The binder covered a surface of the target, an ArnR1-like winged helix-turn-helix domain-containing protein, that runs from helices bearing aromatic, aliphatic and basic side chains to a charged region of strands and a loop.

Target sequence: MPELEKELLTTTGRLLLFLGRSGGLATFTDVRRVIGSQIYYALKQAITLGLVVEEEEGRRIRLTERGRILAECLARCF

Starting nanobody (VHH): QVQLQESGGGLVQPGGSLRLSCTASESLDYIHNMGWYRQISGKERELVARIFGLSGRRDYSDSVKGRFTITRDNTKNTVYLQMNSLKRGDTAVYYCNALGFKDDRDITIWGQGTQVTVSS

All structures and effects on binding described here came from prediction, not from laboratory experiments. Residues are numbered sequentially along each chain, not by an antibody scheme.

In the starting design, the binder's CDR1 lay against target F28, Y40 and the E57–R59 segment. CDR2 covered target L43, K44, I47, E54 and E57, while CDR3 reached target F28, R32, E57 and R59. All substitutions were in the binder, and each variant was compared with the parent sequence, the best design up to that point.

## Variant 1: L54I

Binder L54, in CDR2, packed against target L43, K44, I47 and E54. With L54I the ranking was essentially unchanged, and the parent sequence was kept. Isoleucine held the contacts with target L43, K44 and I47 and reached Y40 in place of E54. This largely hydrophobic patch appeared to accept either isomer.

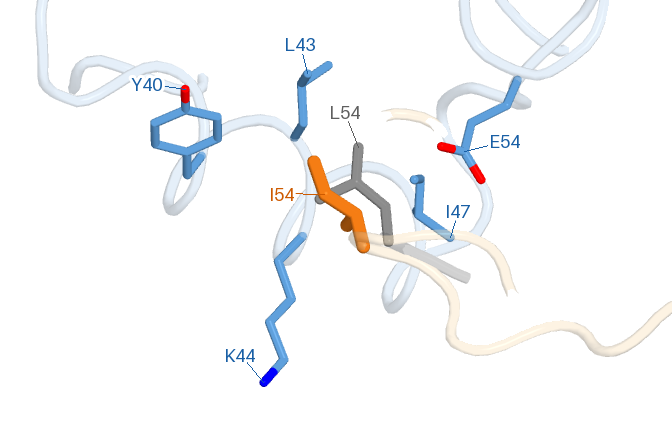
L54I beside target Y40, L43, K44, I47 and E54, with the old side chain in gray, the new one in orange and target residues in blue. Here and below, any dashes link polar atoms that lie close in one sampled model; the discussion ignores those that don't recur across predictions.

## Variant 2: F52N

The ring of binder F52, in CDR2, rested on target E54 and E57. The predicted effect of F52N was negative, and it was dropped. The variant had no reliable pose. A small amide probably could not replace the broad surface that the ring laid against the glutamates.

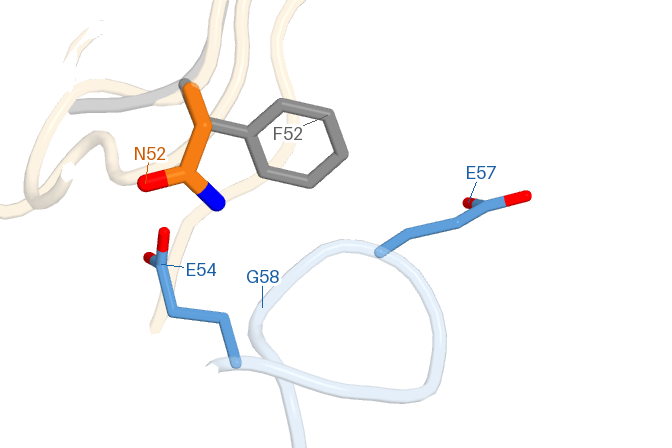
F52N, overlaid on the parent pose, with target E54, E57 and G58.

## Variant 3: D29N

Binder D29, in CDR1, only grazed target Y40. D29N ranked about level with the parent sequence and was not adopted. N29 made no persistent target contact, although binder F52 gained one with target G58. The charge at this peripheral position seemed to matter little.

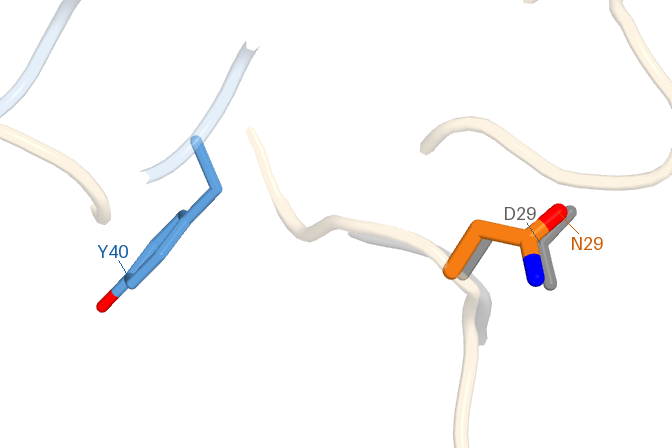
D29N near target Y40.

## Variant 4: N33D

Binder N33, in CDR1, formed a hydrogen bond to the backbone of target E57. By the model, N33D was less likely to bind, so asparagine stayed. No dependable pose emerged. Aspartate lacks a side-chain hydrogen-bond donor and would bring negative charge near the glutamate, either of which could explain the loss.

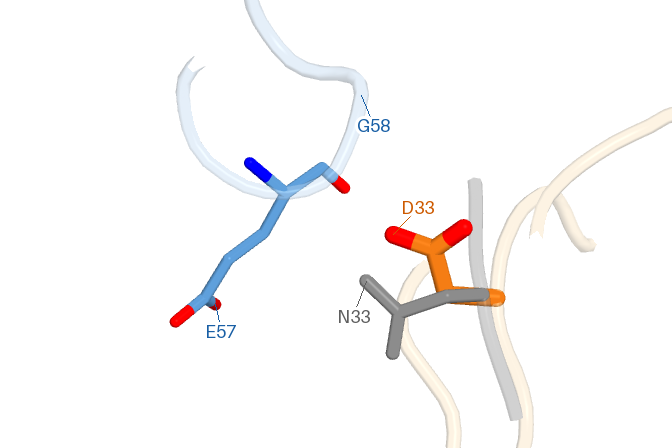
N33D, overlaid on the parent pose, with target E57 and G58.

## Variant 5: H32S/L54G

Binder H32, in CDR1, packed against target F28, G58 and R59 and hydrogen-bonded to the G58 backbone, while binder L54 covered target L43, K44, I47 and E54. H32S/L54G was inferior by the score and was discarded. The model could not place it with confidence. Both substitutions removed packing surface, but their shares in the loss could not be separated.

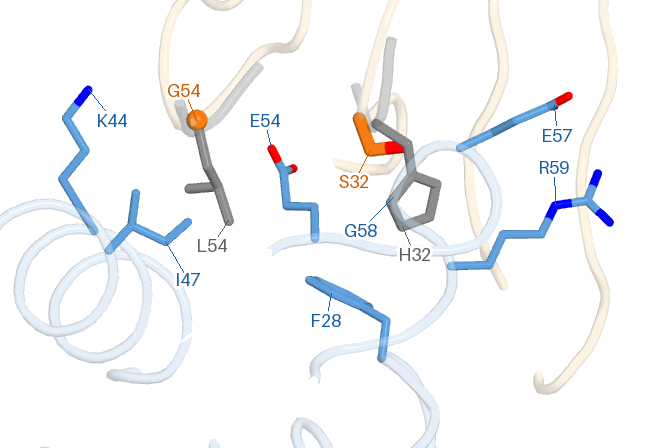
H32S/L54G, overlaid on the parent pose, with target F28, K44, I47, E54, E57, G58 and R59.

## Variant 6: H32Y

H32Y enlarged the binder ring that lay against target F28, G58 and R59. It ranked worse, and the parent sequence stood. The pose was uncertain. Tyrosine may have been too long for the space between target F28 and the loop.

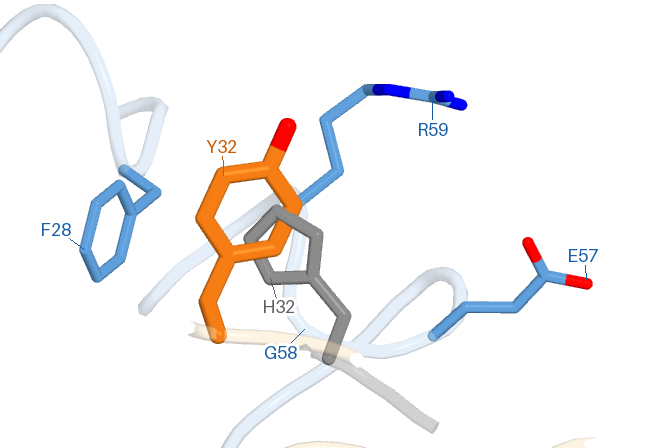
H32Y with target F28, E57, G58 and R59.

## Variant 7: L54K

L54K put a positive charge where the binder's leucine met target L43, K44, I47 and E54. The predicted effect was negative, and the substitution was not kept. No convincing pose was found. Although target E54 offered a possible partner, lysine probably suited neither the aliphatic surface nor the like charge of target K44.

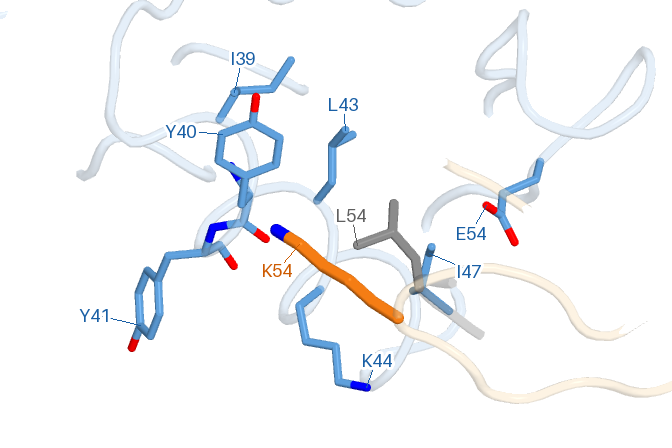
L54K, overlaid on the parent pose, with target I39, Y40, Y41, L43, K44, I47 and E54.

## Variant 8: N33S

N33S shortened the binder side chain that hydrogen-bonded to the backbone of target E57. This variant ranked better and became the parent sequence. Serine preserved that bond. Binder F52 gained contact with target G58, and the backbone of binder L54 bonded to target E54. Binder R50 exchanged its salt bridge with target E57 for packing, and binder D106 lost contact with target R59. A smaller, neutral donor may have let the neighboring residues settle closer to the target.

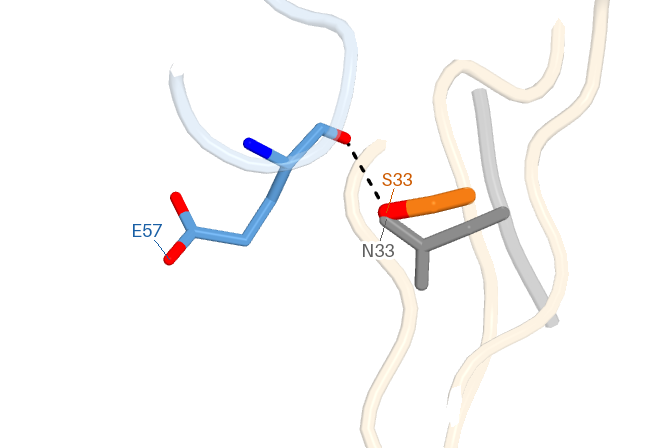
N33S beside target E57.

## Variant 9: H32L/L54I

In the new parent sequence, binder H32 still touched target F28, G58 and R59, with its hydrogen bond to G58. Binder L54 contacted target L43, I47 and E54. By the model, H32L/L54I was far more likely to bind, and both substitutions were carried forward.

L32 packed against target F28 and G58 without the hydrogen bond. I54 spanned target Y40, L43, K44 and I47 and made backbone hydrogen bonds to K44 and E54. Binder Y30 gained packing against target R32 and I39 and a hydrogen bond to R32. Closer nonpolar fit may have seated both loops better. The earlier neutral result for L54I hinted at a role for H32L, but that test preceded N33S, so neither substitution could be credited alone.

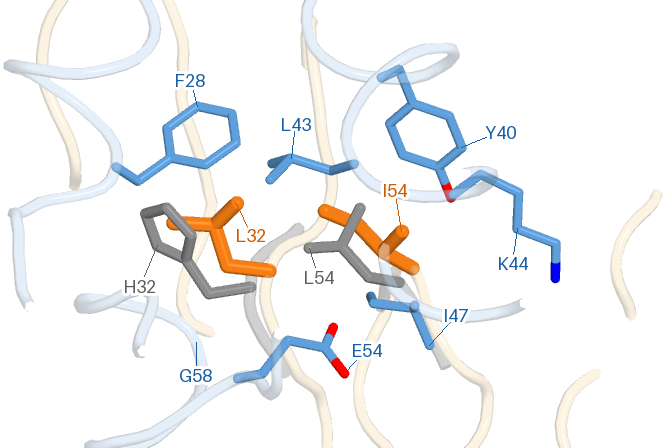
H32L/L54I with target F28, Y40, L43, K44, I47, E54 and G58.

## Variant 10: I54R

Binder I54 lay on target Y40, L43, K44 and I47, with backbone bonds to K44 and E54. I54R ranked far worse and was rejected. It gave no reliable pose. As with lysine, a long cationic side chain was probably a poor match for a hydrophobic patch bordered by target K44.

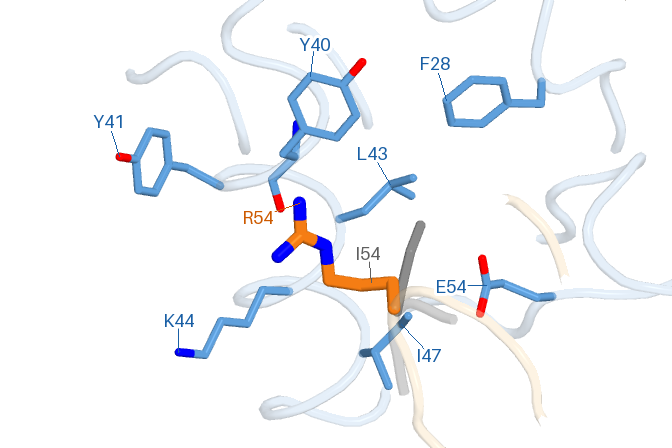
I54R with target F28, Y40, Y41, L43, K44, I47 and E54.

## Variant 11: L32I/S55F

Binder L32 contacted target F28 and G58. Binder S55, in CDR2, touched target I47 and hydrogen-bonded to target E54 through both side chain and backbone. The predicted effect of L32I/S55F was strongly negative, leaving the parent sequence in place. The complex was not confidently modelled. Phenylalanine removed a bonding hydroxyl and added bulk, while isoleucine moved a branch closer to the backbone. Either could have disturbed the fit.

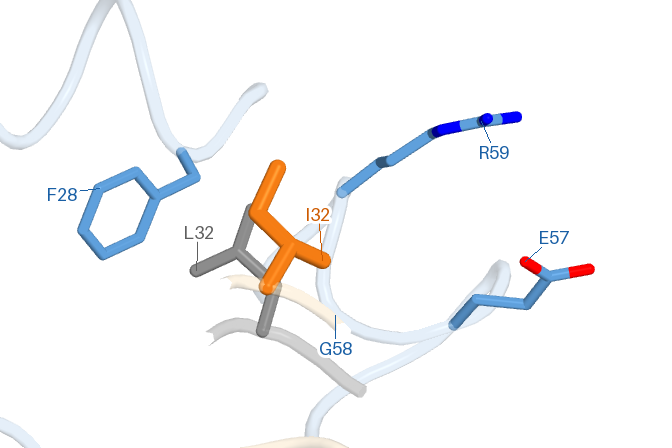
L32I, from L32I/S55F, with target F28, E57, G58 and R59.

## Variant 12: L32D/D106Y

Binder L32 packed against target F28 and G58, and binder D106, in CDR3, now formed a salt bridge with target R59. L32D/D106Y was markedly inferior by the score and was set aside. No trustworthy pose remained. Placing a carboxylate against an aromatic ring and removing the salt bridge were both plausible causes.

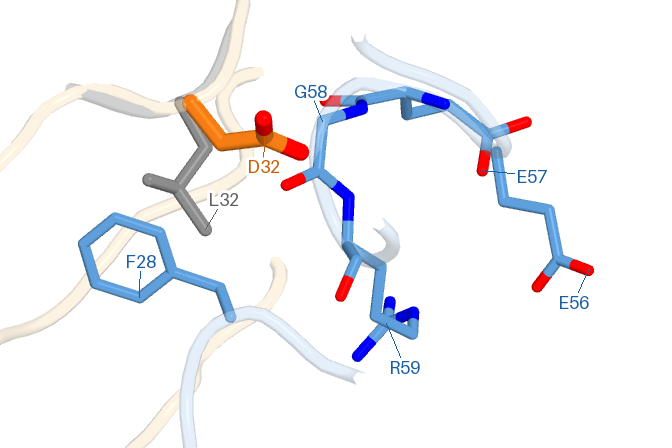
L32D, from L32D/D106Y, overlaid on the parent pose with target F28, E56, E57, G58 and R59.

## Variant 13: Y30F

Binder Y30, in CDR1, packed against target F28, R32, I39 and Y40 and hydrogen-bonded to R32. Y30F was less likely to bind, by the model, and tyrosine was retained. F30 touched only target R32. Binder F101 lost target T29 and R32, although binder L32 gained target R59. The hydroxyl probably anchored the ring and so helped position the adjacent CDR3.

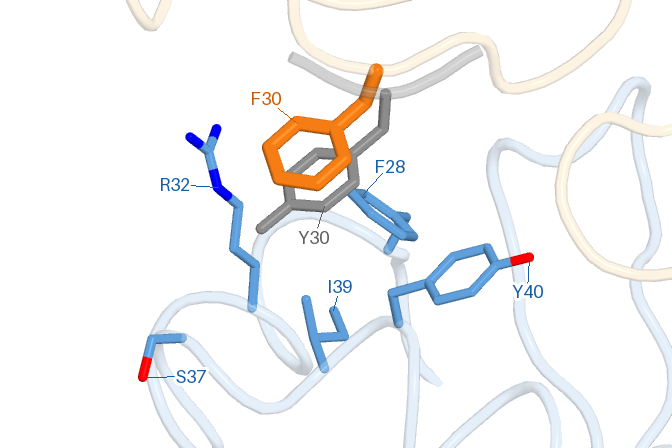
Y30F with target F28, R32, S37, I39 and Y40.

## Variant 14: Y30F/I54L

Y30F/I54L altered both the binder tyrosine bonded to target R32 and the isoleucine lying on target Y40, L43, K44 and I47. It ranked worse and was not pursued. F30 touched only target Y40, L54 shifted to target L43, I47 and E54, and binder F101 lost target T29. Because Y30F alone was also unfavorable, the result showed no separate cost for I54L.

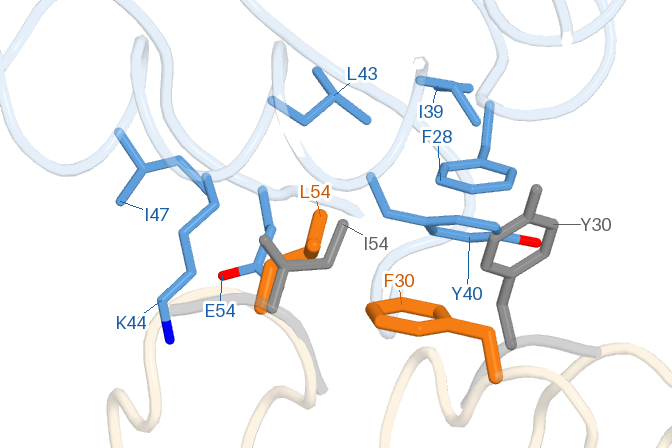
Y30F/I54L with target F28, I39, Y40, L43, K44, I47 and E54.

## Variant 15: L32H/F101P

Binder L32 met target F28 and G58, while binder F101, in CDR3, covered target F28, T29 and R32. For L32H/F101P the predicted effect was negative, and the parent sequence was unchanged. Histidine recovered its contact with target R59 and its bond to G58, but proline only brushed target F28 and R32. Binder I54 also lost its backbone bond to target K44. Reduced hydrophobic packing around target F28 was a likely cause, to which either substitution could have contributed.

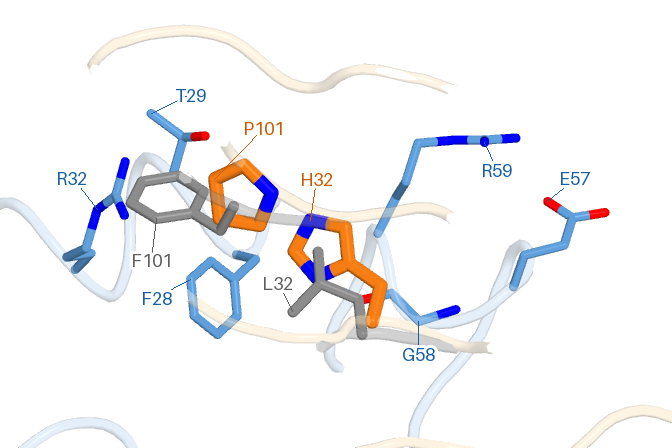
L32H/F101P with target F28, T29, R32, E57, G58 and R59.

## Variant 16: L99I

Binder L99, in CDR3, packed against target E57 and R59. L99I was superior by the score and became the parent sequence. I99 touched only target R59, and a salt bridge between binder R50 and target E57, which had reappeared in the preceding parent, was lost. The contacts did not explain the gain. One possibility is that the β-branched residue steadied the base of CDR3.

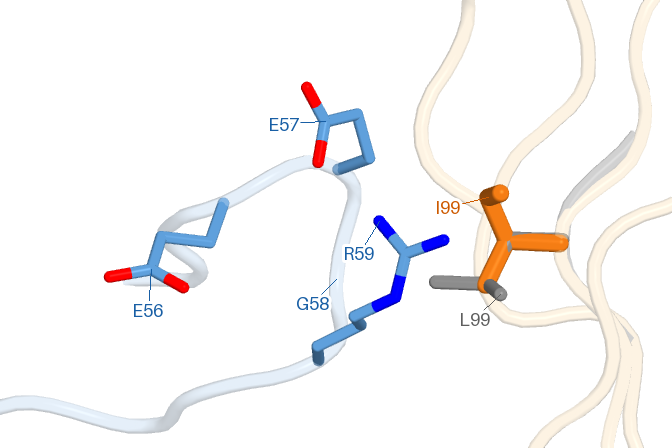
L99I with target E56, E57, G58 and R59.

## Variant 17: F52Y

Binder F52 lay across target E54, E57 and G58. F52Y made no appreciable difference to the ranking, so phenylalanine stayed. Tyrosine reproduced the same contacts. Together with F52N, this suggested that the ring mattered and an added hydroxyl did not.

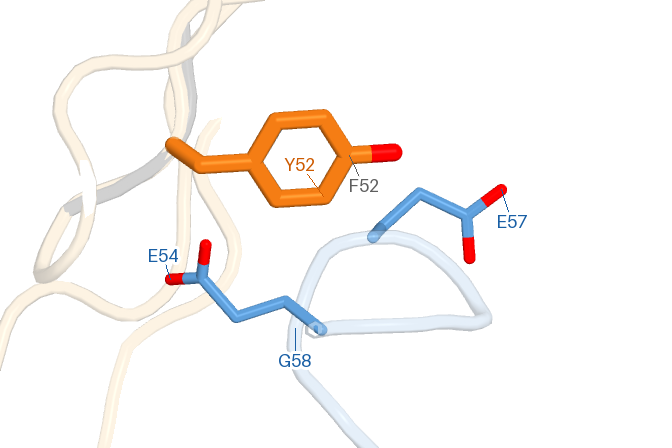
F52Y with target E54, E57 and G58.

## Variant 18: G53I/I99G

Binder G53, in CDR2, lay in marginal contact with target Y40 and E54, and binder I99 packed against target R59. G53I/I99G ranked worse and was not retained. I53 found no lasting contact, and G99 only grazed target E57. Binder I54 and S55 lost their backbone bonds to target E54, while new hydrogen bonds joined binder Y37 to target E57 and binder D106 to target T29. Replacing glycine may have distorted CDR2, and introducing it may have loosened CDR3, but neither change was tested alone.

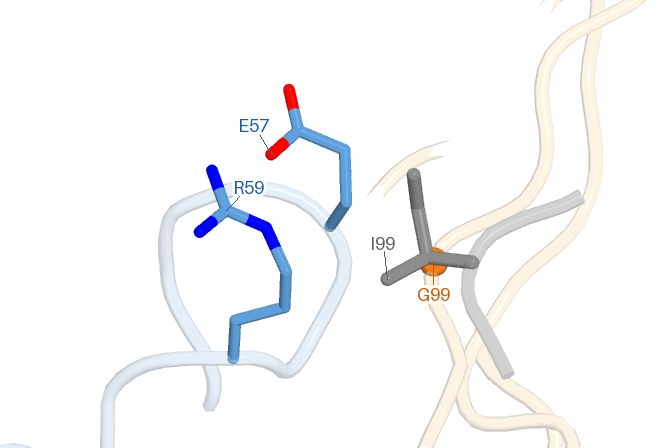
I99G, from G53I/I99G, with target E57 and R59.

## Final design

The best design was variant 16, which carried H32L/N33S/L54I/L99I. It ranked far better than the starting design, and its interface was predicted with confidence.

Final sequence: QVQLQESGGGLVQPGGSLRLSCTASESLDYILSMGWYRQISGKERELVARIFGISGRRDYSDSVKGRFTITRDNTKNTVYLQMNSLKRGDTAVYYCNAIGFKDDRDITIWGQGTQVTVSS

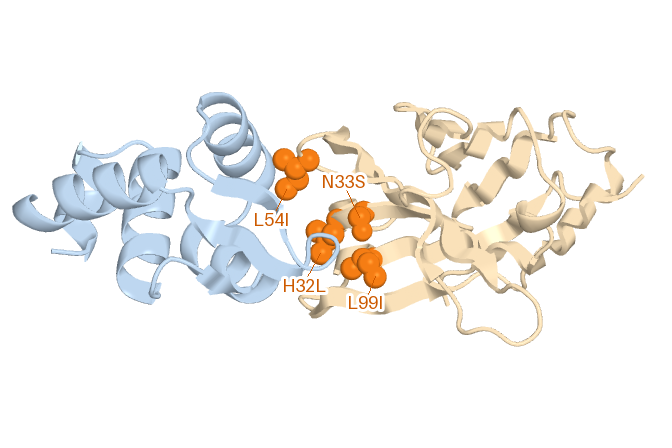
The final complex, with the target in pale blue, the binder in pale orange and side chains that differ from the start as orange spheres.

## What the predictions favored

On the target's helices, the predictions favored hydrophobic packing with a polar anchor. Target F28 was covered by binder Y30, L32 and F101, and tyrosine, which bonded to target R32, was preferred to phenylalanine at binder position 30. The patch formed by target Y40, L43, K44 and I47 suited an aliphatic residue at binder position 54, with isoleucine in the best design.

Along the strands and loop, the model preferred a small neutral donor, serine, at binder position 33 for the backbone of target E57. An aromatic ring at position 52 covered target E54, E57 and G58, and isoleucine at position 99 lay against target R59. In the final model, binder S55 and R57 also hydrogen-bonded to target E54, while binder D106 formed a salt bridge and T108 a hydrogen bond with target R59, although none of these was tested individually.

The predictions argued against lysine or arginine at binder position 54, aspartate at 33, tyrosine at 32 and asparagine at 52. Serine, isoleucine or aspartate at 32, glycine at 54 or 99, isoleucine at 53, phenylalanine at 55, proline at 101 and tyrosine at 106 appeared only in unfavorable pairs, so the case against each was weaker.